Shaping a nanobody against a mycobacterial DUF732 protein

The target was a DUF732 domain-containing protein from the Mycobacteriaceae, and the sequence used may represent one domain of it. The binding site lay almost entirely on helices, where aromatic and aliphatic side chains sat among polar and charged ones.

Target sequence: MMVKKTWTAVLIASAAALTFATPAHADPDSDFARELHTYGIYGQKDFNAWIGKIACKRLDRGVDVTAQDSAKFVSDQLLRGSSTEQAYQFLGAAMNYYCPDKRVLLTQ

Starting nanobody: QLQLVESGGGLVQAGGSMRLSCAASGTIDLDLMGWHRQAPGKQRELVAKIFVLVTTYDDSVKGRFTISRDNTKNTVYLQMNSLKVEDTAVYYCAAGTGFDLSFDYWGQGTQVTVSS

Modelled complex:
């Protein structure tokens, strides 16, 4: 029946789920840690990833409202002597990997 | 592509003030913007930058120059007070994307001349 062949062709074309594989990182926590290293931000990968995810949750829940509030939270988690620039580098990278919808806060 | 257009340069007497402006065209997030200058026979040097909310100044301009930005106009400013003959240079607006503090985009420059 020509209807079955037509349906089969439509179903094959509907395998579009394979075409929507995002260009996602295979392991975003490892990519985040690698990027942080280029900013001179070292430390345990899983701890830094956890802090980045908490920063995103705090923004989502309104605990932190501004980029400045969020950067202060991050700064308190970094090694003593870390710069304010590094706190914003950490925050920006964390937003890119874990909450890209919050990136607008960095450009006010 | 992103374009940076400087304005506000010119001739000013020592002790005077001048404000430079730089408008960025396009829709790219510019987390980093700044001003560099190049005097005749010298290398181009950073004068001031603003990264998100963090400002950084060359020691020779601290207390005299102020960088600021207006994100509603996608514009960065350099307010220059107490100008010295040594501030005479071509001033370049610069910008970068990402968080590595690299300047990837440059304006054509505007001449600032401070006469004694």

Residues are numbered sequentially along each chain, without an antibody numbering scheme. All structures and outcomes here were computed, with each predicted complex judged at its interface, and none was measured.

In the starting model, the binder's CDR2 residues Phe51, Val52, Leu53 and Val54 gathered around target Tyr88, while Phe99 of CDR3 lay against target Tyr39, Gln89, Gly92, Arg103 and Leu106. Salt bridges joined binder Lys49 to target Glu85 and binder Asp31 to target Arg103. The framework's Asn71 formed a hydrogen bond to the backbone of target Thr107. Each trial was made from, and compared with, the best design so far, called the working design.

Trial 1 made the replacement L53G in CDR2, and predicted affinity was far lower. The leucine had rested against target Tyr88, whereas the glycine variant could not be placed on the target with confidence. Glycine removes a nonpolar side chain and loosens the backbone, and either effect may have mattered.

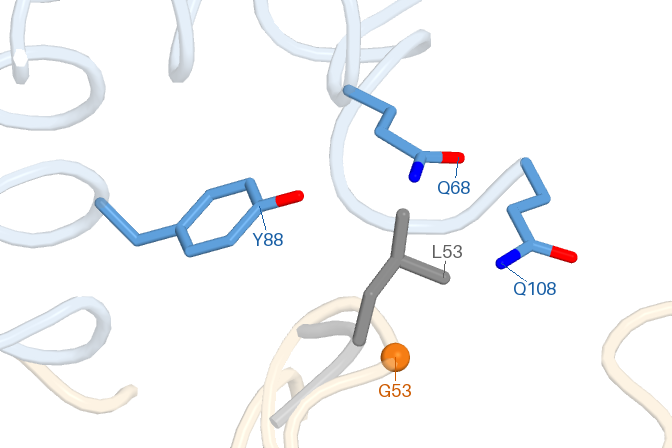
L53G laid onto the earlier pose near target Gln68, Tyr88 and Gln108, with the old side chain gray, the new residue orange and target residues blue. Here and below, any dashes link polar atoms that lie close in one sampled model; a bond that most other predictions lack is treated as absent in the text.

Trial 2, D31Y in CDR1, was strongly disfavored by the calculation. It removed the negative charge that had paired with target Arg103, and no reliable binding mode emerged. This trial alone could not distinguish the cost of losing the charge from that of fitting a large ring into this version of the loop.

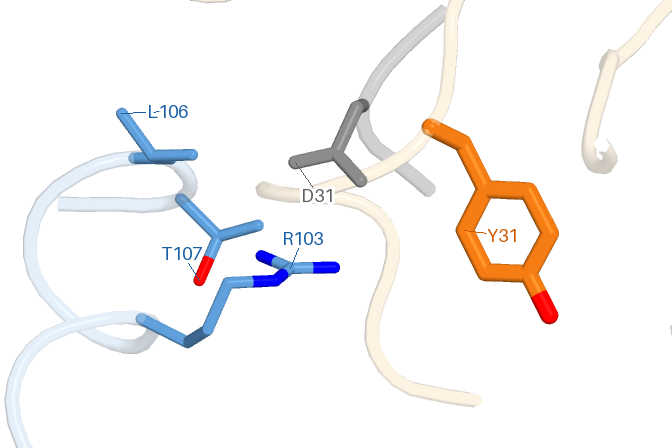
D31Y laid onto the earlier pose beside target Arg103, Leu106 and Thr107.

Trial 3 introduced F99Q in CDR3, which was predicted to destabilize the complex greatly. The phenylalanine had reached from target Tyr39 to Leu106, with its backbone hydrogen-bonded to target Gln89. With glutamine, the binder's position became uncertain. Since glutamine has the same backbone groups, the likely loss was the broad, nonpolar face of the ring.

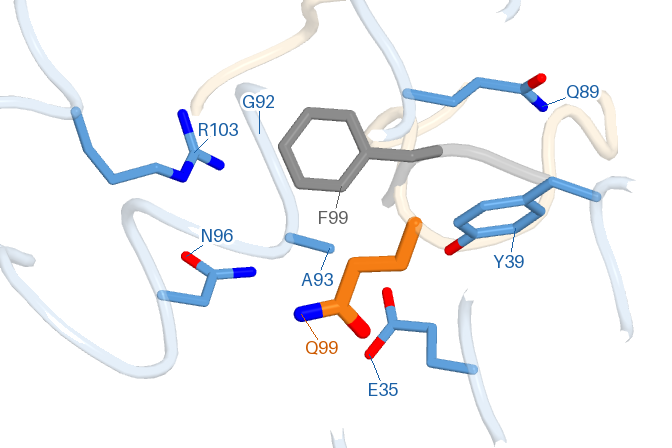
F99Q on the earlier pose, among target residues including Tyr39, Gln89, Gly92 and Arg103.

Trial 4, T56R in CDR2, was expected to give a much weaker binder. Threonine had only grazed target Glu85, and the arginine variant had no dependable pose. A nearby acid does not guarantee a salt bridge: binder Lys49 already paired with this one, and a long, positive neighbor may have crowded or repelled it.

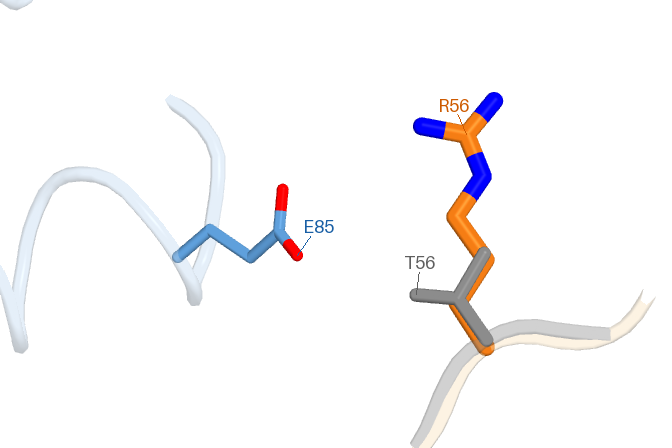
T56R laid onto the earlier pose next to target Glu85.

Trial 5 combined D31Y and L53G, and predicted affinity fell sharply. The side chains that had met target Arg103 and Tyr88 were both gone, and the complex could not be modelled confidently. Neither replacement rescued the other, so the starting sequence remained the working design.

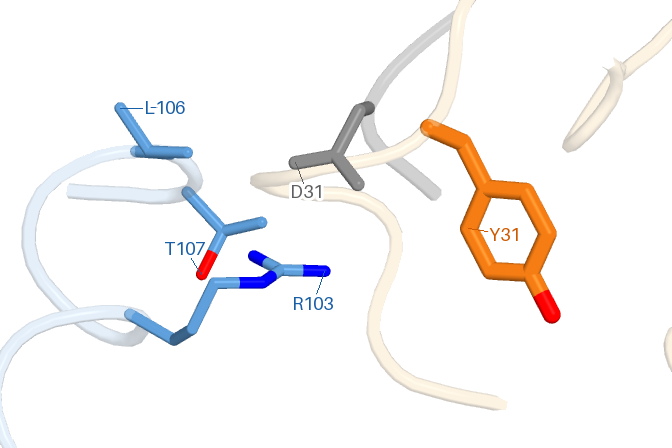
D31Y from the paired replacement, on the earlier pose near target Arg103, Leu106 and Thr107.

Trial 6 paired D31G in CDR1 with V52I in CDR2 and was predicted to stabilize the complex. Gly31 made no lasting contact with the target, so the salt bridge to target Arg103 was evidently dispensable. Ile52 touched target Tyr88 and Leu106, just as valine had. The contacts did not reveal which replacement helped, and both entered the working design.

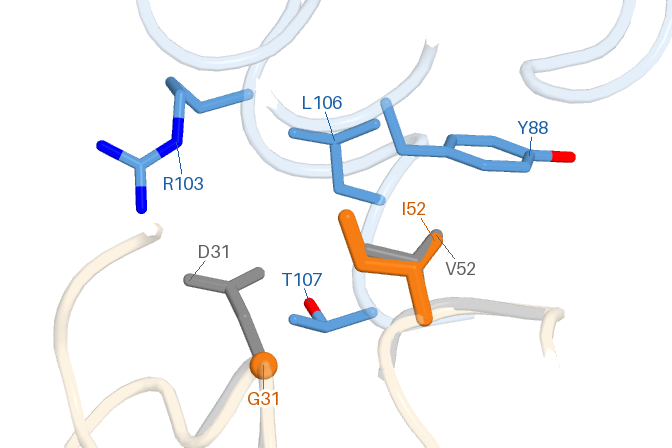
V52I and D31G with target Tyr88, Arg103, Leu106 and Thr107.

Trial 7 made F51Y and L53P in CDR2, a pair the calculation strongly disfavored. In the working design, Phe51 lay against target Glu85, Tyr88 and Gln89, and Leu53 against target Gln68 and Tyr88. The variant had no trustworthy placement. The added hydroxyl may have been hard to bury, or proline may have distorted the loop.

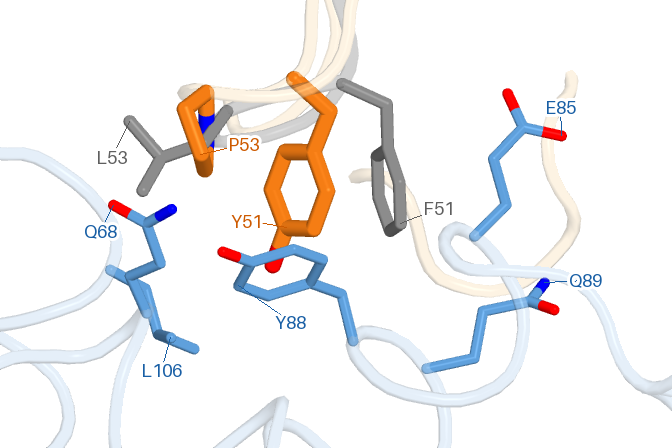
F51Y and L53P on the earlier pose, with target Gln68, Glu85, Tyr88, Gln89 and Leu106.

Trial 8 introduced G31Y, and predicted affinity was again far lower. Glycine had no steady contact to lose, yet the tyrosine variant could not be positioned reliably. This suggested that the ring fitted poorly in the surroundings it then had, and that the lost salt bridge was not the whole explanation for trial 2.

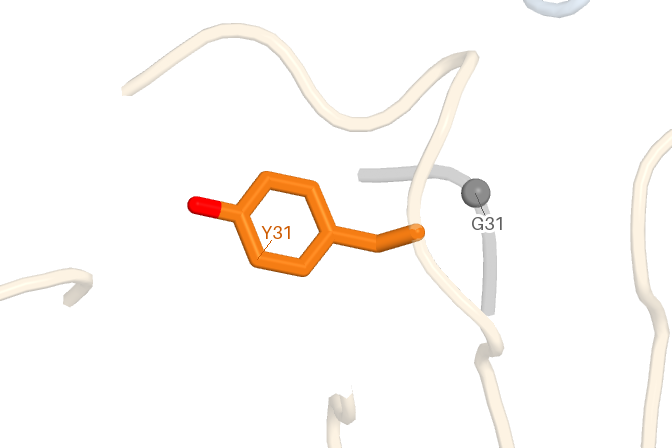
G31Y laid onto the earlier pose, with no target residue close enough to draw.

Trial 9, D29S in CDR1 with F51L in CDR2, was predicted to destabilize the complex severely. Asp29 had touched target Thr107, and Phe51 had covered target Glu85, Tyr88 and Gln89. The new model was too uncertain to assign contacts. Leucine may have been a poor substitute for a flat ring, although neither replacement was tested alone.

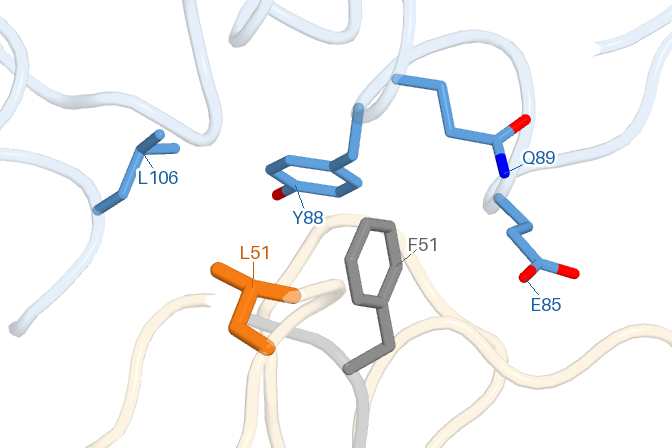
F51L beside target Glu85, Tyr88, Gln89 and Leu106.

Trial 10 made L53F, and the variant was expected to be a stronger binder. Phenylalanine kept the contacts with target Gln68 and Tyr88 and also reached target Leu106 and Gln108. Elsewhere, binder Leu101 met target Gln89, while binder Asp29 left target Thr107. The larger ring probably covered surface that leucine reached only in part, which also fitted the poor result with glycine. Phe53 was carried forward.

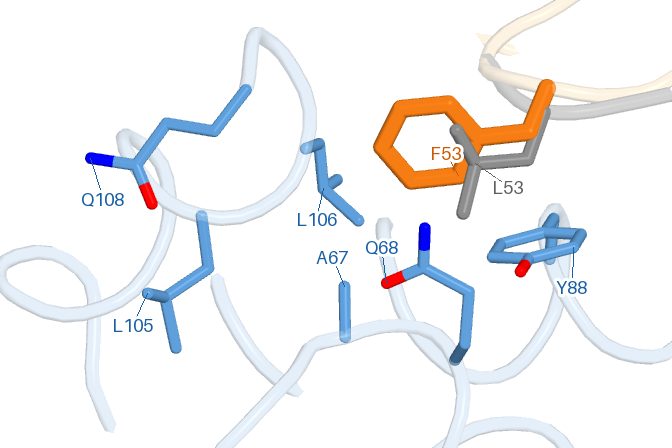
L53F among target Ala67, Gln68, Tyr88, Leu105, Leu106 and Gln108.

Trial 11 placed D100P and L101F in CDR3, and predicted affinity dropped steeply. Asp100 had only brushed target Tyr39 and Gln89, while Leu101 had leaned on target Glu85 and Gln89. No convincing pose remained. Proline may have bent the backbone next to binder Phe99, or the new ring may have been too bulky.

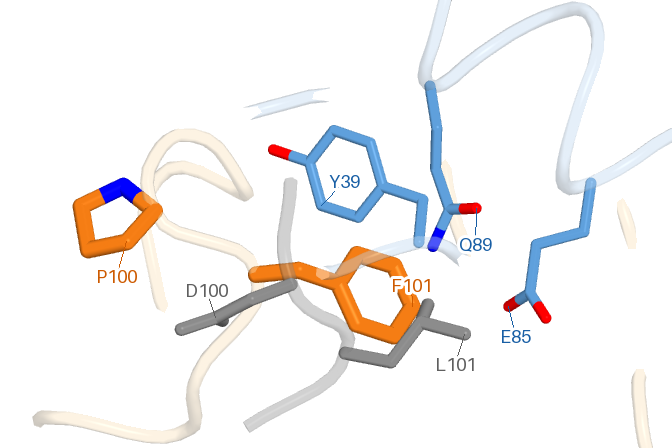
L101F and D100P near target Tyr39, Glu85 and Gln89.

Trial 12, I52V, left predicted affinity about the same. Valine touched target Tyr88 and Leu106 as isoleucine had. Other contacts shifted: binder Phe99 took over from Phe51 on target Tyr88, binder Asp29 regained target Thr107, and binder Leu101 lost target Gln89. The extra carbon seemed to matter little, hinting that D31G had supplied the gain in trial 6, though the background now included Phe53. The working design kept Ile52.

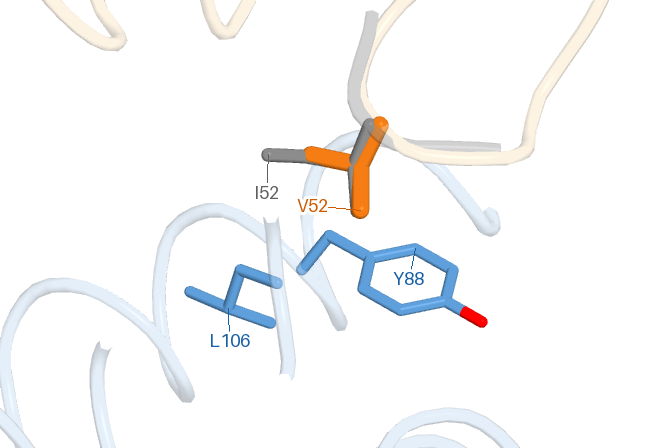
I52V against target Tyr88 and Leu106.

Trial 13, D100W, was heavily disfavored by the calculation. Aspartate had made only glancing contact with target Tyr39 and Gln89, and with tryptophan the binding mode was unresolved. A light contact need not mean spare room, and the large indole may have disturbed the seating of the neighboring binder Phe99.

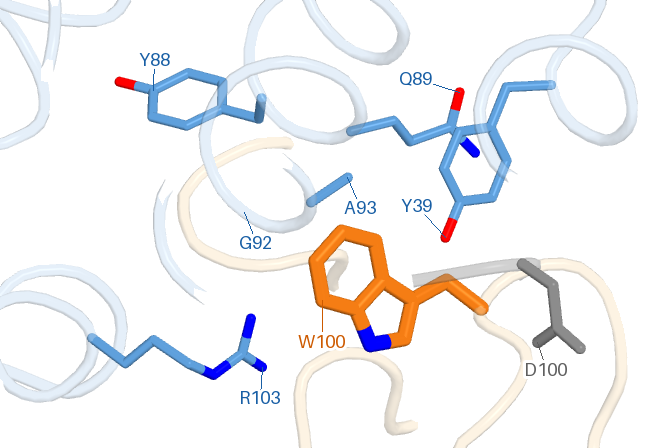
D100W with target Tyr39, Tyr88, Gln89, Gly92, Ala93 and Arg103.

Trial 14 combined T56S in CDR2 with T97I in CDR3 and was expected to give a weaker binder. Ser56 grazed target Glu85 as threonine had, and binder position 97 made no steady target contact before or after. Binder Leu101 lost target Gln89, while binder Asp29 gained target Thr107. These shifts did not clearly explain the decline.

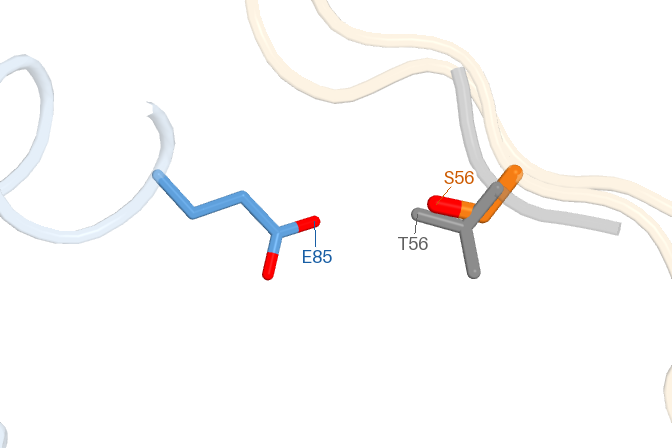
T56S next to target Glu85.

Trial 15 made F53G and V54Y, and the pair was predicted to destabilize the complex greatly. It removed the ring that had spanned target Gln68, Tyr88, Leu106 and Gln108, and replaced the valine lying on target Thr84, Glu85 and Tyr88. The variant could not be placed reliably. Given trial 1, the glycine was a plausible cause, but the tyrosine's share remained unknown.

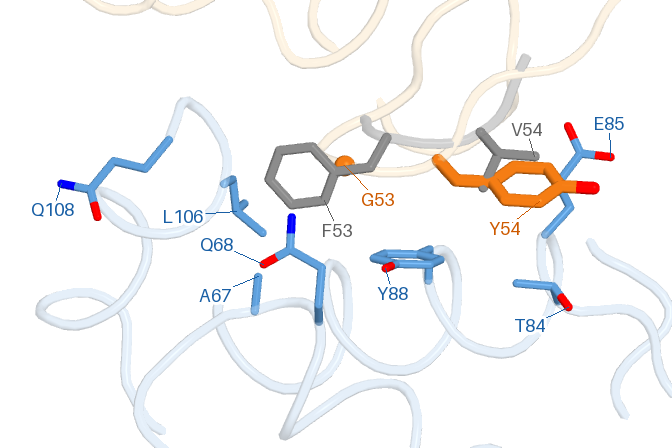
V54Y and F53G among target residues including Gln68, Thr84, Glu85, Tyr88 and Leu106.

Trial 16 made V54L alone, and predicted affinity was much lower. Leucine still touched target Thr84 and Glu85 but lost valine's contact with target Tyr88. Valine branches close to the backbone, and that compact shape probably suited this helix face better than a longer chain. Similar chemistry did not make the two interchangeable.

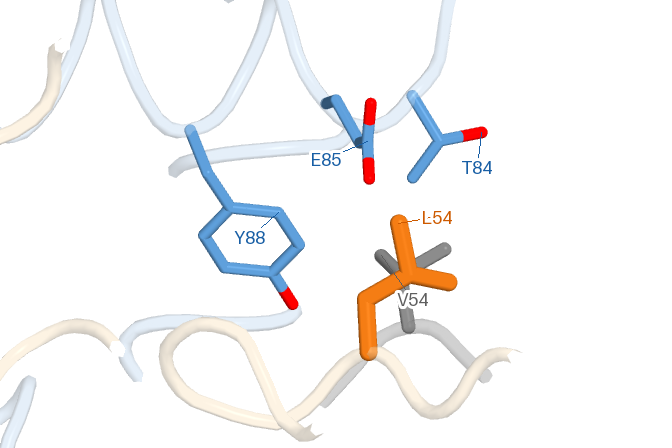
V54L against target Thr84, Glu85 and Tyr88.

Trial 17, D100G, was favored by the calculation. Glycine skimmed target Tyr39 and Gln89 as aspartate had, while binder Lys49 lost its salt bridge to target Glu85 and binder Phe51 lost target Tyr88, so the contacts did not explain the gain. Shedding a charge or freeing the backbone may have eased CDR3 into place, consistent with the poor showing of the tryptophan and proline variants. Gly100 joined the working design.

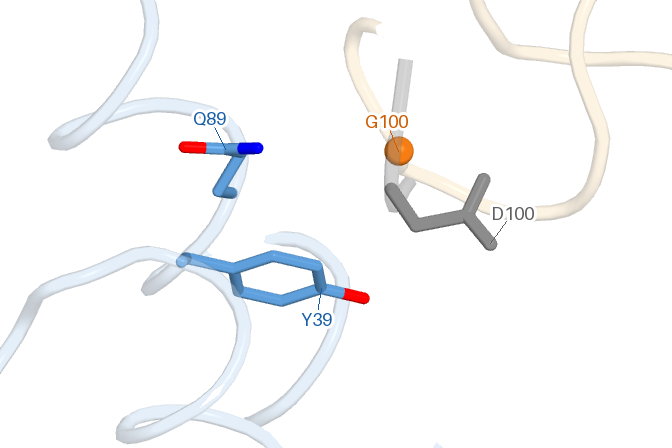
D100G near target Tyr39 and Gln89.

Trial 18 paired D29P with G31Y in CDR1, and predicted affinity was higher. Neither position had been in steady contact with the target. Pro29 still was not, but Tyr31 now lay against target Leu106 and Thr107. Binder Lys49 regained its salt bridge to target Glu85, and binder Phe51 returned to target Tyr88. Proline may have shaped the loop to present a tyrosine that had previously been disfavored. However, Phe53 and Gly100 had also arrived since trial 8, so proline alone could not be credited. Both replacements were kept.

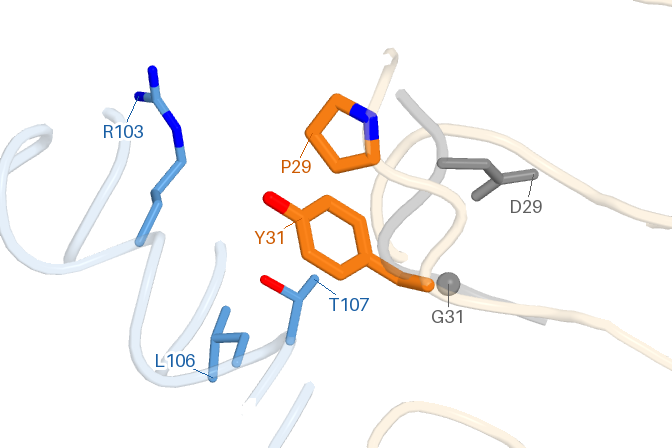
G31Y and D29P with target Arg103, Leu106 and Thr107.

The design from trial 18 was the best overall. It differed from the start by D29P, D31Y, V52I, L53F and D100G, had a confidently modelled interface, and was expected to be a far stronger binder.

Final nanobody: QLQLVESGGGLVQAGGSMRLSCAASGTIPLYLMGWHRQAPGKQRELVAKIFIFVTTYDDSVKGRFTISRDNTKNTVYLQMNSLKVEDTAVYYCAAGTGFGLSFDYWGQGTQVTVSS

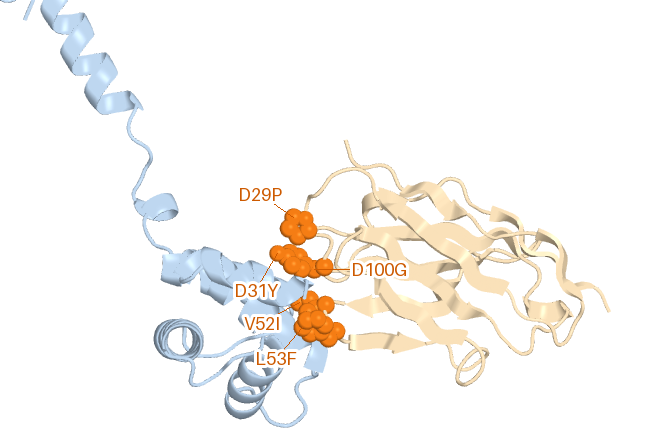
The whole final complex, with the target pale blue, the binder pale orange and side chains that differ from the start as orange spheres.

For this target, the predictions favored a closely fitted nonpolar CDR2 around target Tyr88: phenylalanine at binder positions 51 and 53, isoleucine or valine at 52, and compact valine at 54. They also favored the ring of binder Phe99 against target Tyr39, Gln89, Gly92, Ala93 and Leu106, with a small, flexible glycine beside it at 100. Tyrosine at binder position 31 added contact with target Leu106 and Thr107, but was favored only in the design carrying Pro29, Phe53 and Gly100. The salt bridge from binder Lys49 to target Glu85 was present at the end, though never tested directly, while the one to target Arg103 could be given up.

The predictions argued against stripping the side chain from binder position 53, trading the ring at 99 for glutamine, lengthening 54, or placing arginine at 56 or tryptophan at 100. Replacements of binder Phe51 and prolines at 53 or 100 also appeared only in disfavored designs, although each came with another replacement.